Biochemist: Which surface of the target does the binder cover?

Structural biologist: The target is the phosphohistidine phosphatase SixA, from the Bacteroidota/Chlorobiota group. The binder, a 91-residue minibinder, lays its first strand along the target's C-terminal strand and also covers one face of a neighbouring helix. All structures and effects here come from computational modelling of the complex, not from measurement.

Biochemist: The target sequence is: MHLWILRHGEALRPPHVDDADRPLSDVGMRQANAAAVAISKLEVLEEIWTSPLLRARQTSDAFARACTGVPVRVVEELAPGTRPRTIVDLLRTSQTKSVLLVTHEPLSSDLTSFLAAGDGSLHVEFTPCTLALLAFGRDIRKGGGIIRAFLPPEAILHQRITHRS

The starting design, our first reference, is: GKFTFDLYVFMSNLSEEEREELLRELEEIKKMNLEEMVKNLVKLIKKYRKKGAKIFAEVEMEDLSPEEEEKIRKEFSKVKNVKVKKVKKNN

Here is the predicted structure of the unmutated complex.
């Protein structure tokens, strides 16, 4: 079972906009698009779970475009303020073998530490659009996850070369 | 005609020096003619995969001659995980 944990892309903070309605910046959109193309090349996702906040939904939209046919589910518990155990309980009721979670700090870090180390002792930093892969050989449980990848956005190089004749 | 190459490199297995070298090599490749560009892109993919990098690429071809298309497909067939497609124009 593969669990991908993603912090949403860089977001704007326009004046007079509620936190839940903060959109991605242009940089955040490019981050999300690059990550989405990268994941689409590595794995066939079965589901995408996203926080209801706009910046997370916009990030997940990039994945829906790159991974055609993959259902997107809005999961309220991926919003700020949720404990890792709540997410683990939701994942344990799922039968998916490959799921992407689009969420926020500190949950992305706390969930990664909880699943890999069994507690909050692992120091990881999710910058915007940082992606972690955890693998489970058995059911999802605290301390049972193996970190297979930890990819900040700068760890994914995208270059386009064009030639016209 | 138009040739487009999109390269995606997971750089976590490369040293800082290797990452800088890869970027410099890409800048040099951008200056080449099409035939040399394609050959050197294939060499670059092989080189960095041998160093442990995960590399994915997409090639798009638009209004190239059948001879050019065949040469490009032949070169990229030497490496795995490169998607080669022809862009269709609307009339």
């Amino acid at each position: 079972m593969h669990l991908w944990i993603l912090r949403h892309g860089e977001a704007l903070r326009p004046p007079h906009v509620d936190d839940a309605d903060r959109p991605l910046s242009d940089v955040g959109m490019r981050q999300a698009n690059a990550a989405a193309v990268a994941i689409s090349k590595l794995e066939v996702l079965e589901e995408i779970w996203t926080s209801p906040l706009l910046r997370a939904r916009q990030t997940s939209d990039a994945f829906a475009r790159a991974c055609t046919g993959v259902p997107v589910r809005v999961v309220e518990e991926l919003a700020p303020g949720t404990r890792p155990r709540t997410i683990v309980d939701l994942l344990r009721t799922s039968q998916t073998k490959s799921v992407l979670l689009v969420t926020h700090e500190p949950l992305s870090s706390d969930l990664t530490s909880f699943l890999a180390a069994g507690d909050g002792s692992l120091h990881v930093e999710f910058t915007p659009c940082t992606l972690a892969l955890l693998a489970f050989g058995r059911d999802i449980r605290k301390g049972g996850g193996i970190i297979r990848a930890f990819l900040p956005p700068e760890a994914i190089l995208h270059q386009r070369i064009t030639h016209r004749s | 005609g138009k040739f487009t190459f999109d390269l995606y490199v997971f750089m976590s297995n490369l040293s800082e020096e290797e990452r800088e070298e890869l970027l410099r090599e890409l800048e040099e490749i951008k200056k080449m003619n099409l035939e040399e560009m394609v050959k050197n892109l294939v060499k670059l993919i092989k080189k960095y995969r041998k160093k442990g990098a995960k590399i994915f690429a997409e090639v798009e071809m638009e209004d190239l001659s059948p001879e050019e298309e065949e040469k490009i497909r032949k070169e990229f067939s030497k490496v795995k995980n490169v998607k080669v497609k022809k862009v269709k124009k609307n009339n």

What happens with L to M at position 34 of the binder?

Structural biologist: Predicted binding is essentially unchanged, so the reference stays. Leucine, in the binder's second helix, rests against the target's H163, and the similarly sized methionine does the same.

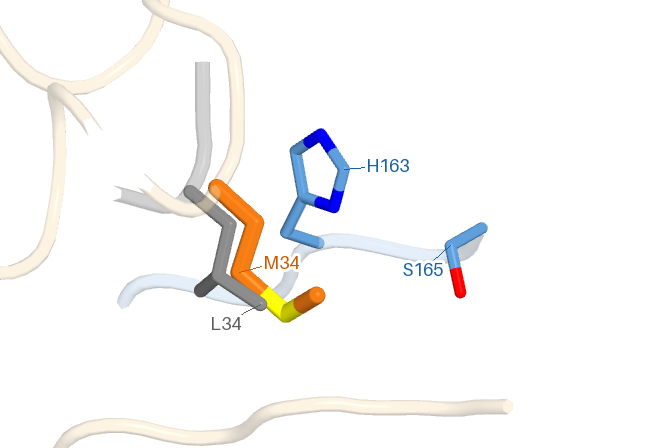
L to M at position 34 near the target's H163 and S165, with the old side chain gray, the new one orange and target residues blue. Here and below, any dashes link polar atoms that lie close in one sampled model; the text counts only contacts that most of the models share.

Biochemist: And F to L at position 3, in the first strand?

Structural biologist: That design is predicted to bind about as tightly, and is not kept. The ring's packing against the target's H163 goes, but the backbone hydrogen bond to it remains, which suggests the ring is dispensable.

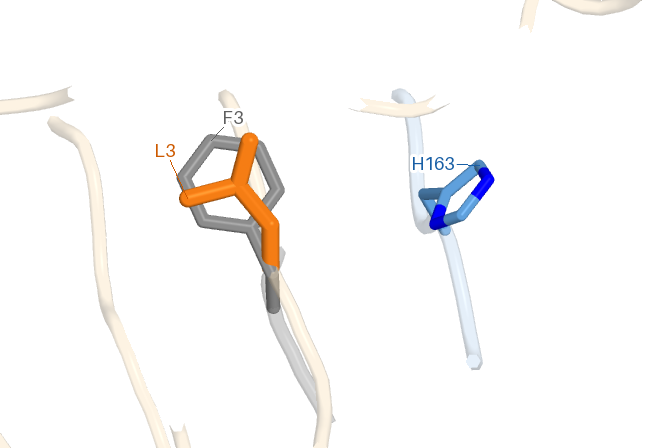
F to L at position 3, with the target's H163.

Biochemist: What about S to V at position 12?

Structural biologist: It makes no appreciable difference to predicted binding, and serine stays. In this loop, serine only grazes the target's L151 and A155, and valine only L151, so the added hydrophobic surface finds little to cover.

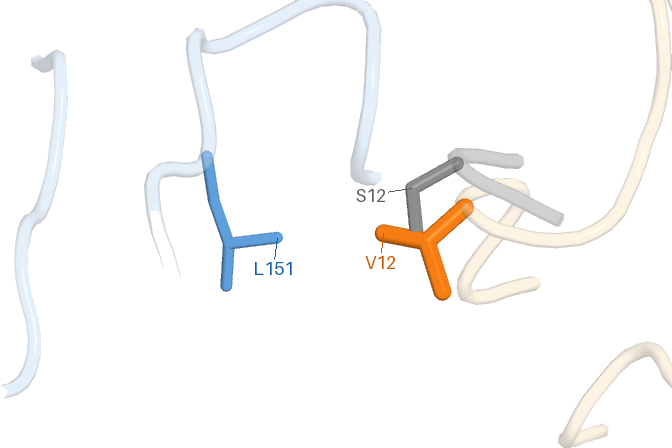
S to V at position 12, with the target's L151.

Biochemist: E to D at position 58, in the second strand?

Structural biologist: This is predicted to strengthen binding, and it becomes the reference. Both acids form a salt bridge with the target's K41, but now the binder's Y8 also packs against that lysine. The shorter aspartate may hold K41 in a better place for this.

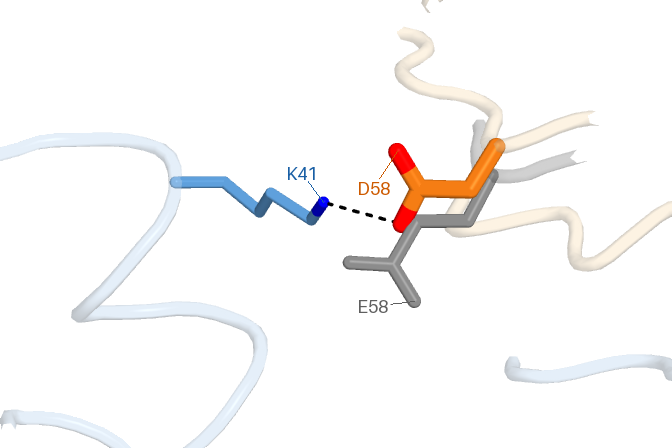
E to D at position 58, with the target's K41.

Biochemist: How does K to S at position 2 fare?

Structural biologist: Predicted binding holds level, so we keep lysine. It lies against the target's T162 and R164, close to the arginine's positive charge, whereas serine hardly reaches the target. Lost packing and relieved repulsion may cancel.

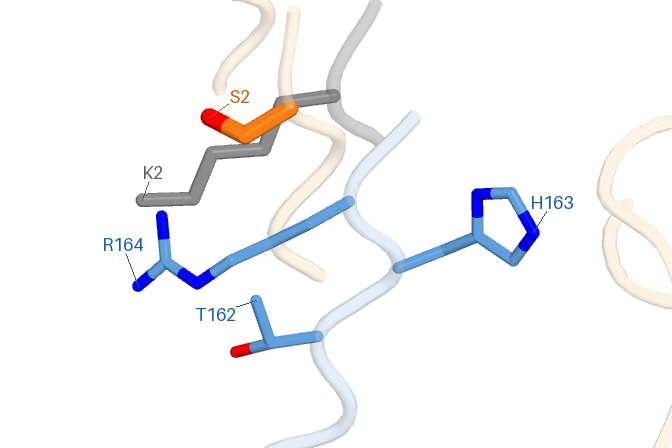
K to S at position 2, with the target's T162, H163 and R164.

Biochemist: Take two together: F to D at position 10 and M to Q at position 11.

Structural biologist: The pair is predicted to weaken binding and is dropped. F10, ending the first strand, covers a hydrophobic patch formed by the target's A38, L42, L151 and I156; aspartate keeps only I156. In the following loop, glutamine gains a hydrogen bond to the target's E154 backbone but loses methionine's packing on L157. A charge in the oily patch is a plausible cause, though either mutation could contribute.

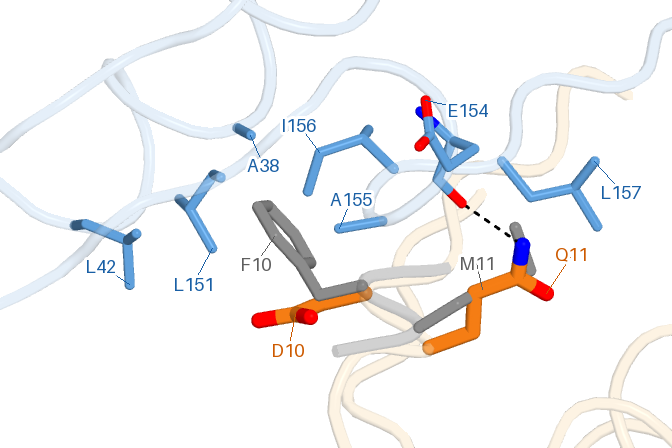
F to D at position 10 and M to Q at position 11, with target residues including A38, L42, L151, E154, I156 and L157.

Biochemist: And F to N at position 10, alone?

Structural biologist: It is predicted to bind more weakly, so phenylalanine stays. Asparagine merely brushes the target's L151 and A155. Even without a charge, a small polar side chain seems a poor cover for this patch.

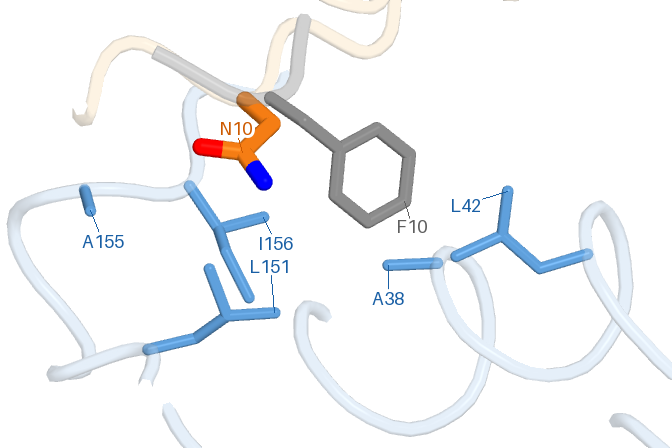
F to N at position 10, with the target's A38, L42, L151, A155 and I156.

Biochemist: What of M to I at position 11 with L to Y at position 22?

Structural biologist: Weaker binding is predicted, and neither is kept. Isoleucine retains the backbone bond to the target's A155 and the packing on L157. Tyrosine, in the first helix, still meets L157 and adds a hydrogen bond to the target's Q159. However, the binder's V9 and L23 lose L157, and its Y8 loses K41. The new shapes may disturb their neighbours, but their effects cannot be separated.

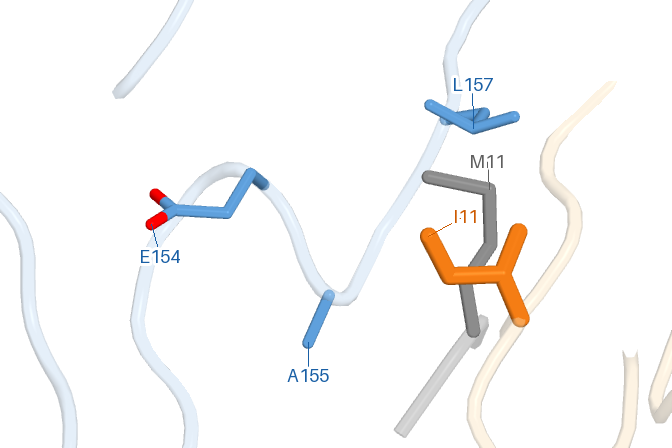
M to I at position 11, with the target's E154, A155 and L157.

Biochemist: E to Q at position 27, also in the first helix?

Structural biologist: Predicted binding barely moves, and the reference stands. Glutamate has no lasting contact with the target and glutamine only skims its Q159, so this charge appears unimportant.

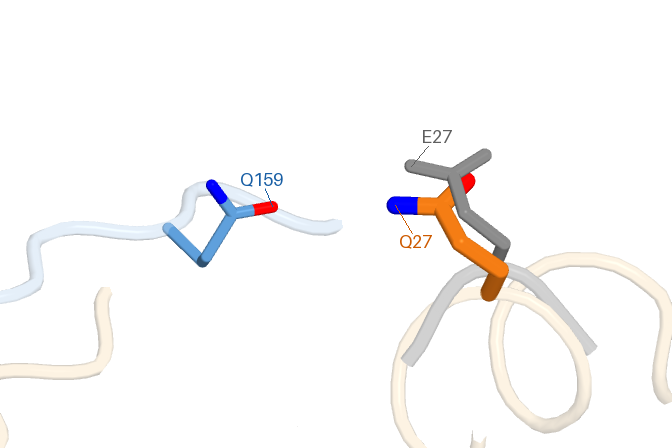
E to Q at position 27, with the target's Q159.

Biochemist: D to P at position 58?

Structural biologist: That is predicted to weaken binding greatly, so aspartate stays. The salt bridge to the target's K41 disappears, and proline, lacking a backbone NH, may also distort the binder's second strand. New contacts from the binder's R19 to the target's E154 and L157 evidently do not compensate.

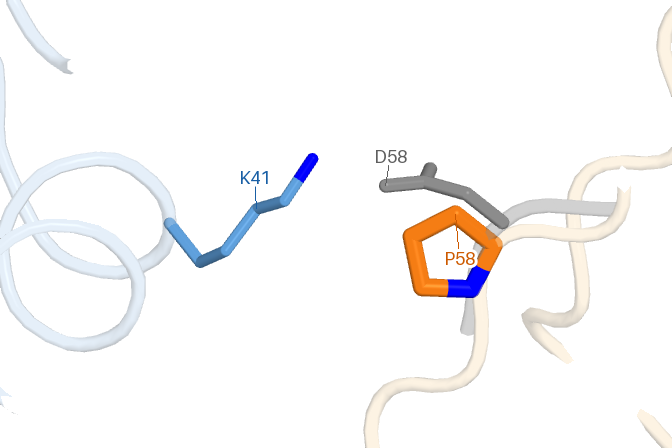
D to P at position 58, with the target's K41.

Biochemist: How about F to I at position 10 with L to F at position 64?

Structural biologist: This design is predicted to bind much more tightly, and both mutations enter the reference. Isoleucine keeps the target's A38, L42 and L151 but gives up I156. Position 64, in a loop, only grazes the target's S165 with either residue. Isoleucine is hydrophobic and suits strands, but the contacts do not explain so large a gain, and neither mutation can be credited alone.

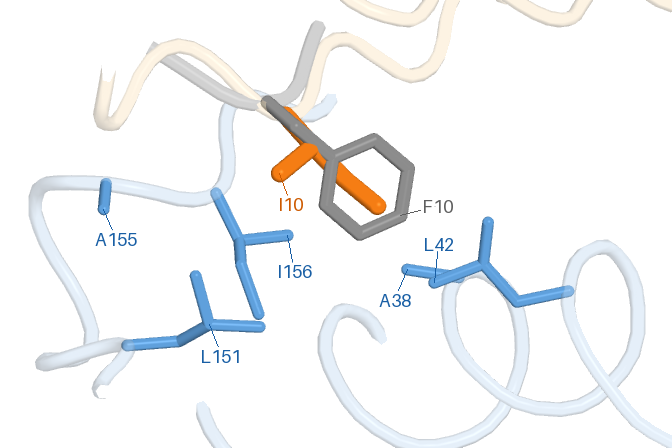
F to I at position 10, with the target's A38, L42, L151, A155 and I156.

Biochemist: Y to L at position 8?

Structural biologist: Tighter binding is predicted, making this the new reference. Tyrosine packs against the target's V37, K41 and H158, and hydrogen bonds to H158. Leucine gives up that bond, keeps the packing and adds A38. A compact hydrophobic side chain may fit better between the target's helix and strand.

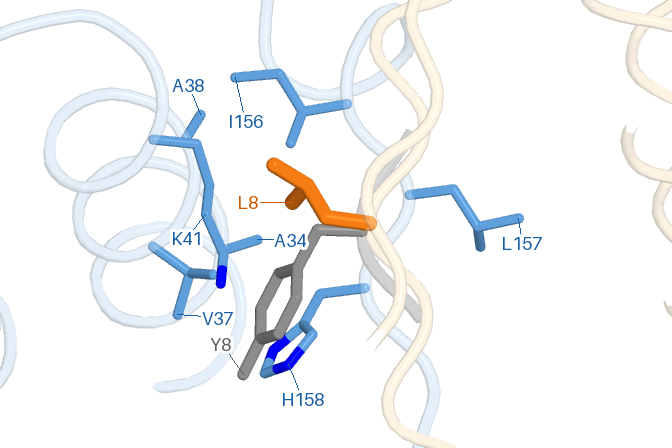
Y to L at position 8, with target residues including V37, A38, K41 and H158.

Biochemist: And next door, V to F at position 9?

Structural biologist: The mutation is predicted to weaken binding, so valine remains. Both residues pack on the target's L157 and bond to its backbone. Other contacts shift, with some gained but the binder's L8 losing the target's H158 and its M11 losing packing on A155. The ring may be too bulky, though the contacts do not settle this.

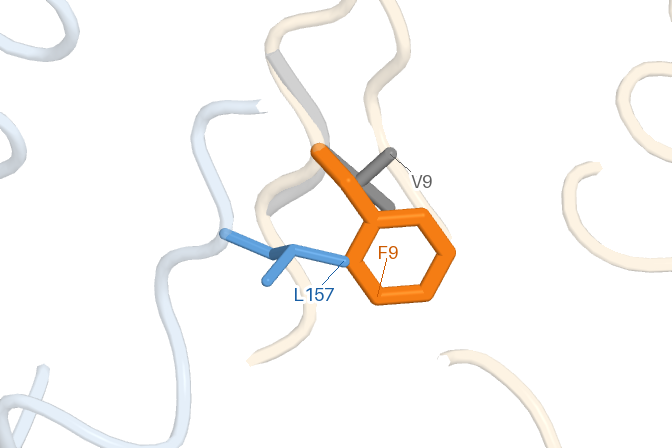
V to F at position 9, with the target's L157.

Biochemist: What about I to R at position 10 with D to Y at position 58?

Structural biologist: Binding is predicted to be far weaker, and both are discarded. Arginine leaves the target's A38, L42 and L151, only brushing A155, while tyrosine makes no stable contact in place of the K41 salt bridge. The binder's L8 also loses the target's V37 and A38. Much of the hold on the target's helix goes at once, so the blame cannot be divided.

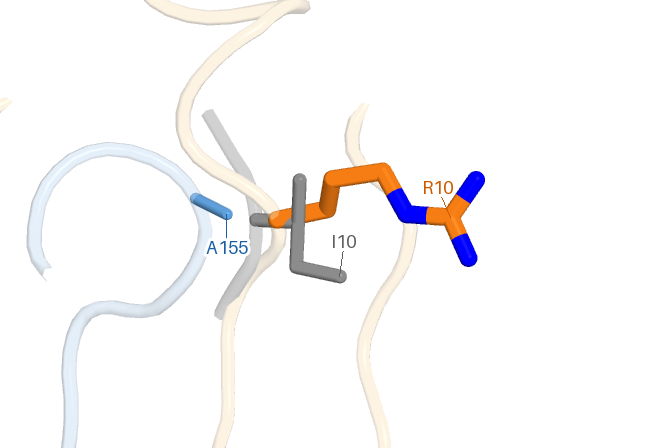
I to R at position 10, with the old binder laid onto the new pose and the target's A155 drawn.

Biochemist: L to M at position 8 with E to A at position 60?

Structural biologist: The design is predicted to bind about as well as the reference, which stays. Methionine keeps the target's V37, A38 and H158, trading K41 for I156 and L157. In the second strand, glutamate scarcely reaches the target's R160, and alanine has no lasting contact. Both mutations look tolerated, unless their effects offset each other.

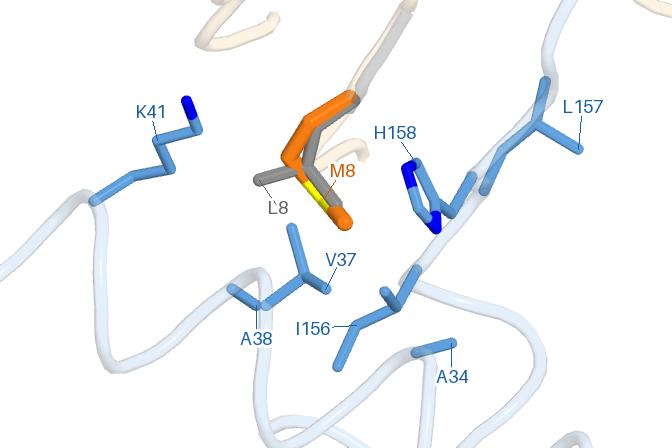
L to M at position 8, with target residues including V37, A38, K41, I156, L157 and H158.

Biochemist: L to A at position 23?

Structural biologist: Predicted binding is much the same, and leucine is retained. Alanine cannot reach the target's L157 as leucine does, but the binder's L26, on the same helix, now packs there and may make up for it.

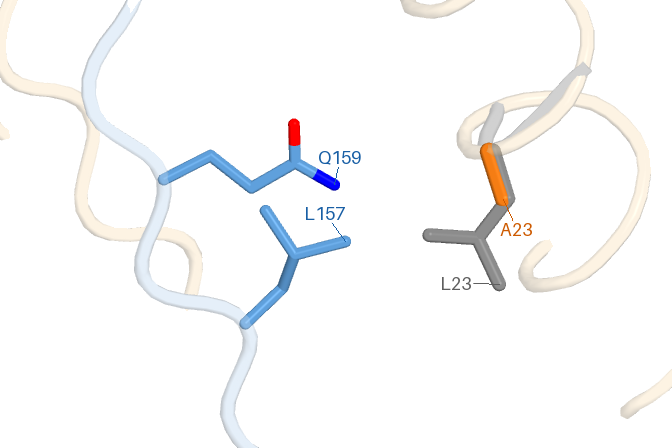
L to A at position 23, with the target's L157 and Q159.

Biochemist: M to L at position 32?

Structural biologist: No real change in binding is predicted, so methionine stays. Either side chain in this loop makes only glancing contact with the target's H163.

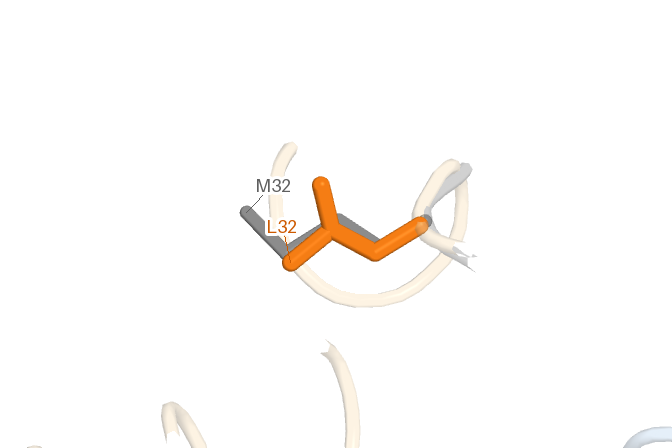
M to L at position 32, with no target residue close enough to be drawn.

Biochemist: Which design comes out best overall?

Structural biologist: The one carrying Y to L at position 8, F to I at position 10, E to D at position 58 and L to F at position 64. It is predicted to bind far more tightly than the start, with a confidently modelled interface.

Its sequence is: GKFTFDLLVIMSNLSEEEREELLRELEEIKKMNLEEMVKNLVKLIKKYRKKGAKIFADVEMEDFSPEEEEKIRKEFSKVKNVKVKKVKKNN

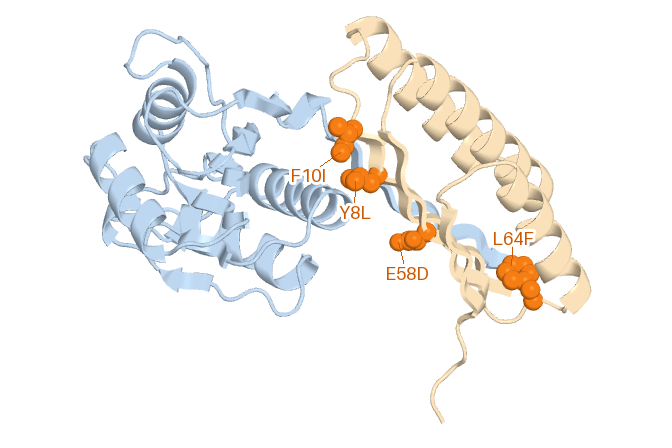
The whole final complex, with the target pale blue, the binder pale orange and the side chains that differ from the start as orange spheres.

Biochemist: So what does this target want from a binder?

Structural biologist: The predictions favor a strand whose odd positions, 1 through 11, make backbone hydrogen bonds along the target from S165 to A155. They favor hydrophobic side chains facing the target's helix: leucine over tyrosine at binder position 8, against V37, A38, K41 and H158, and isoleucine or phenylalanine at 10, against A38, L42 and L151. The best design pairs that isoleucine with phenylalanine at 64, whose role is unclear. Position 58 does best with a short acid for the target's K41, and position 9 with valine against L157. Binder positions 2, 3, 12, 23, 27, 32 and 34 tolerate the substitutions tried. The predictions argue against polar or charged residues at 10, a bulky ring at 9, and proline or other replacements at 58 that give up the salt bridge.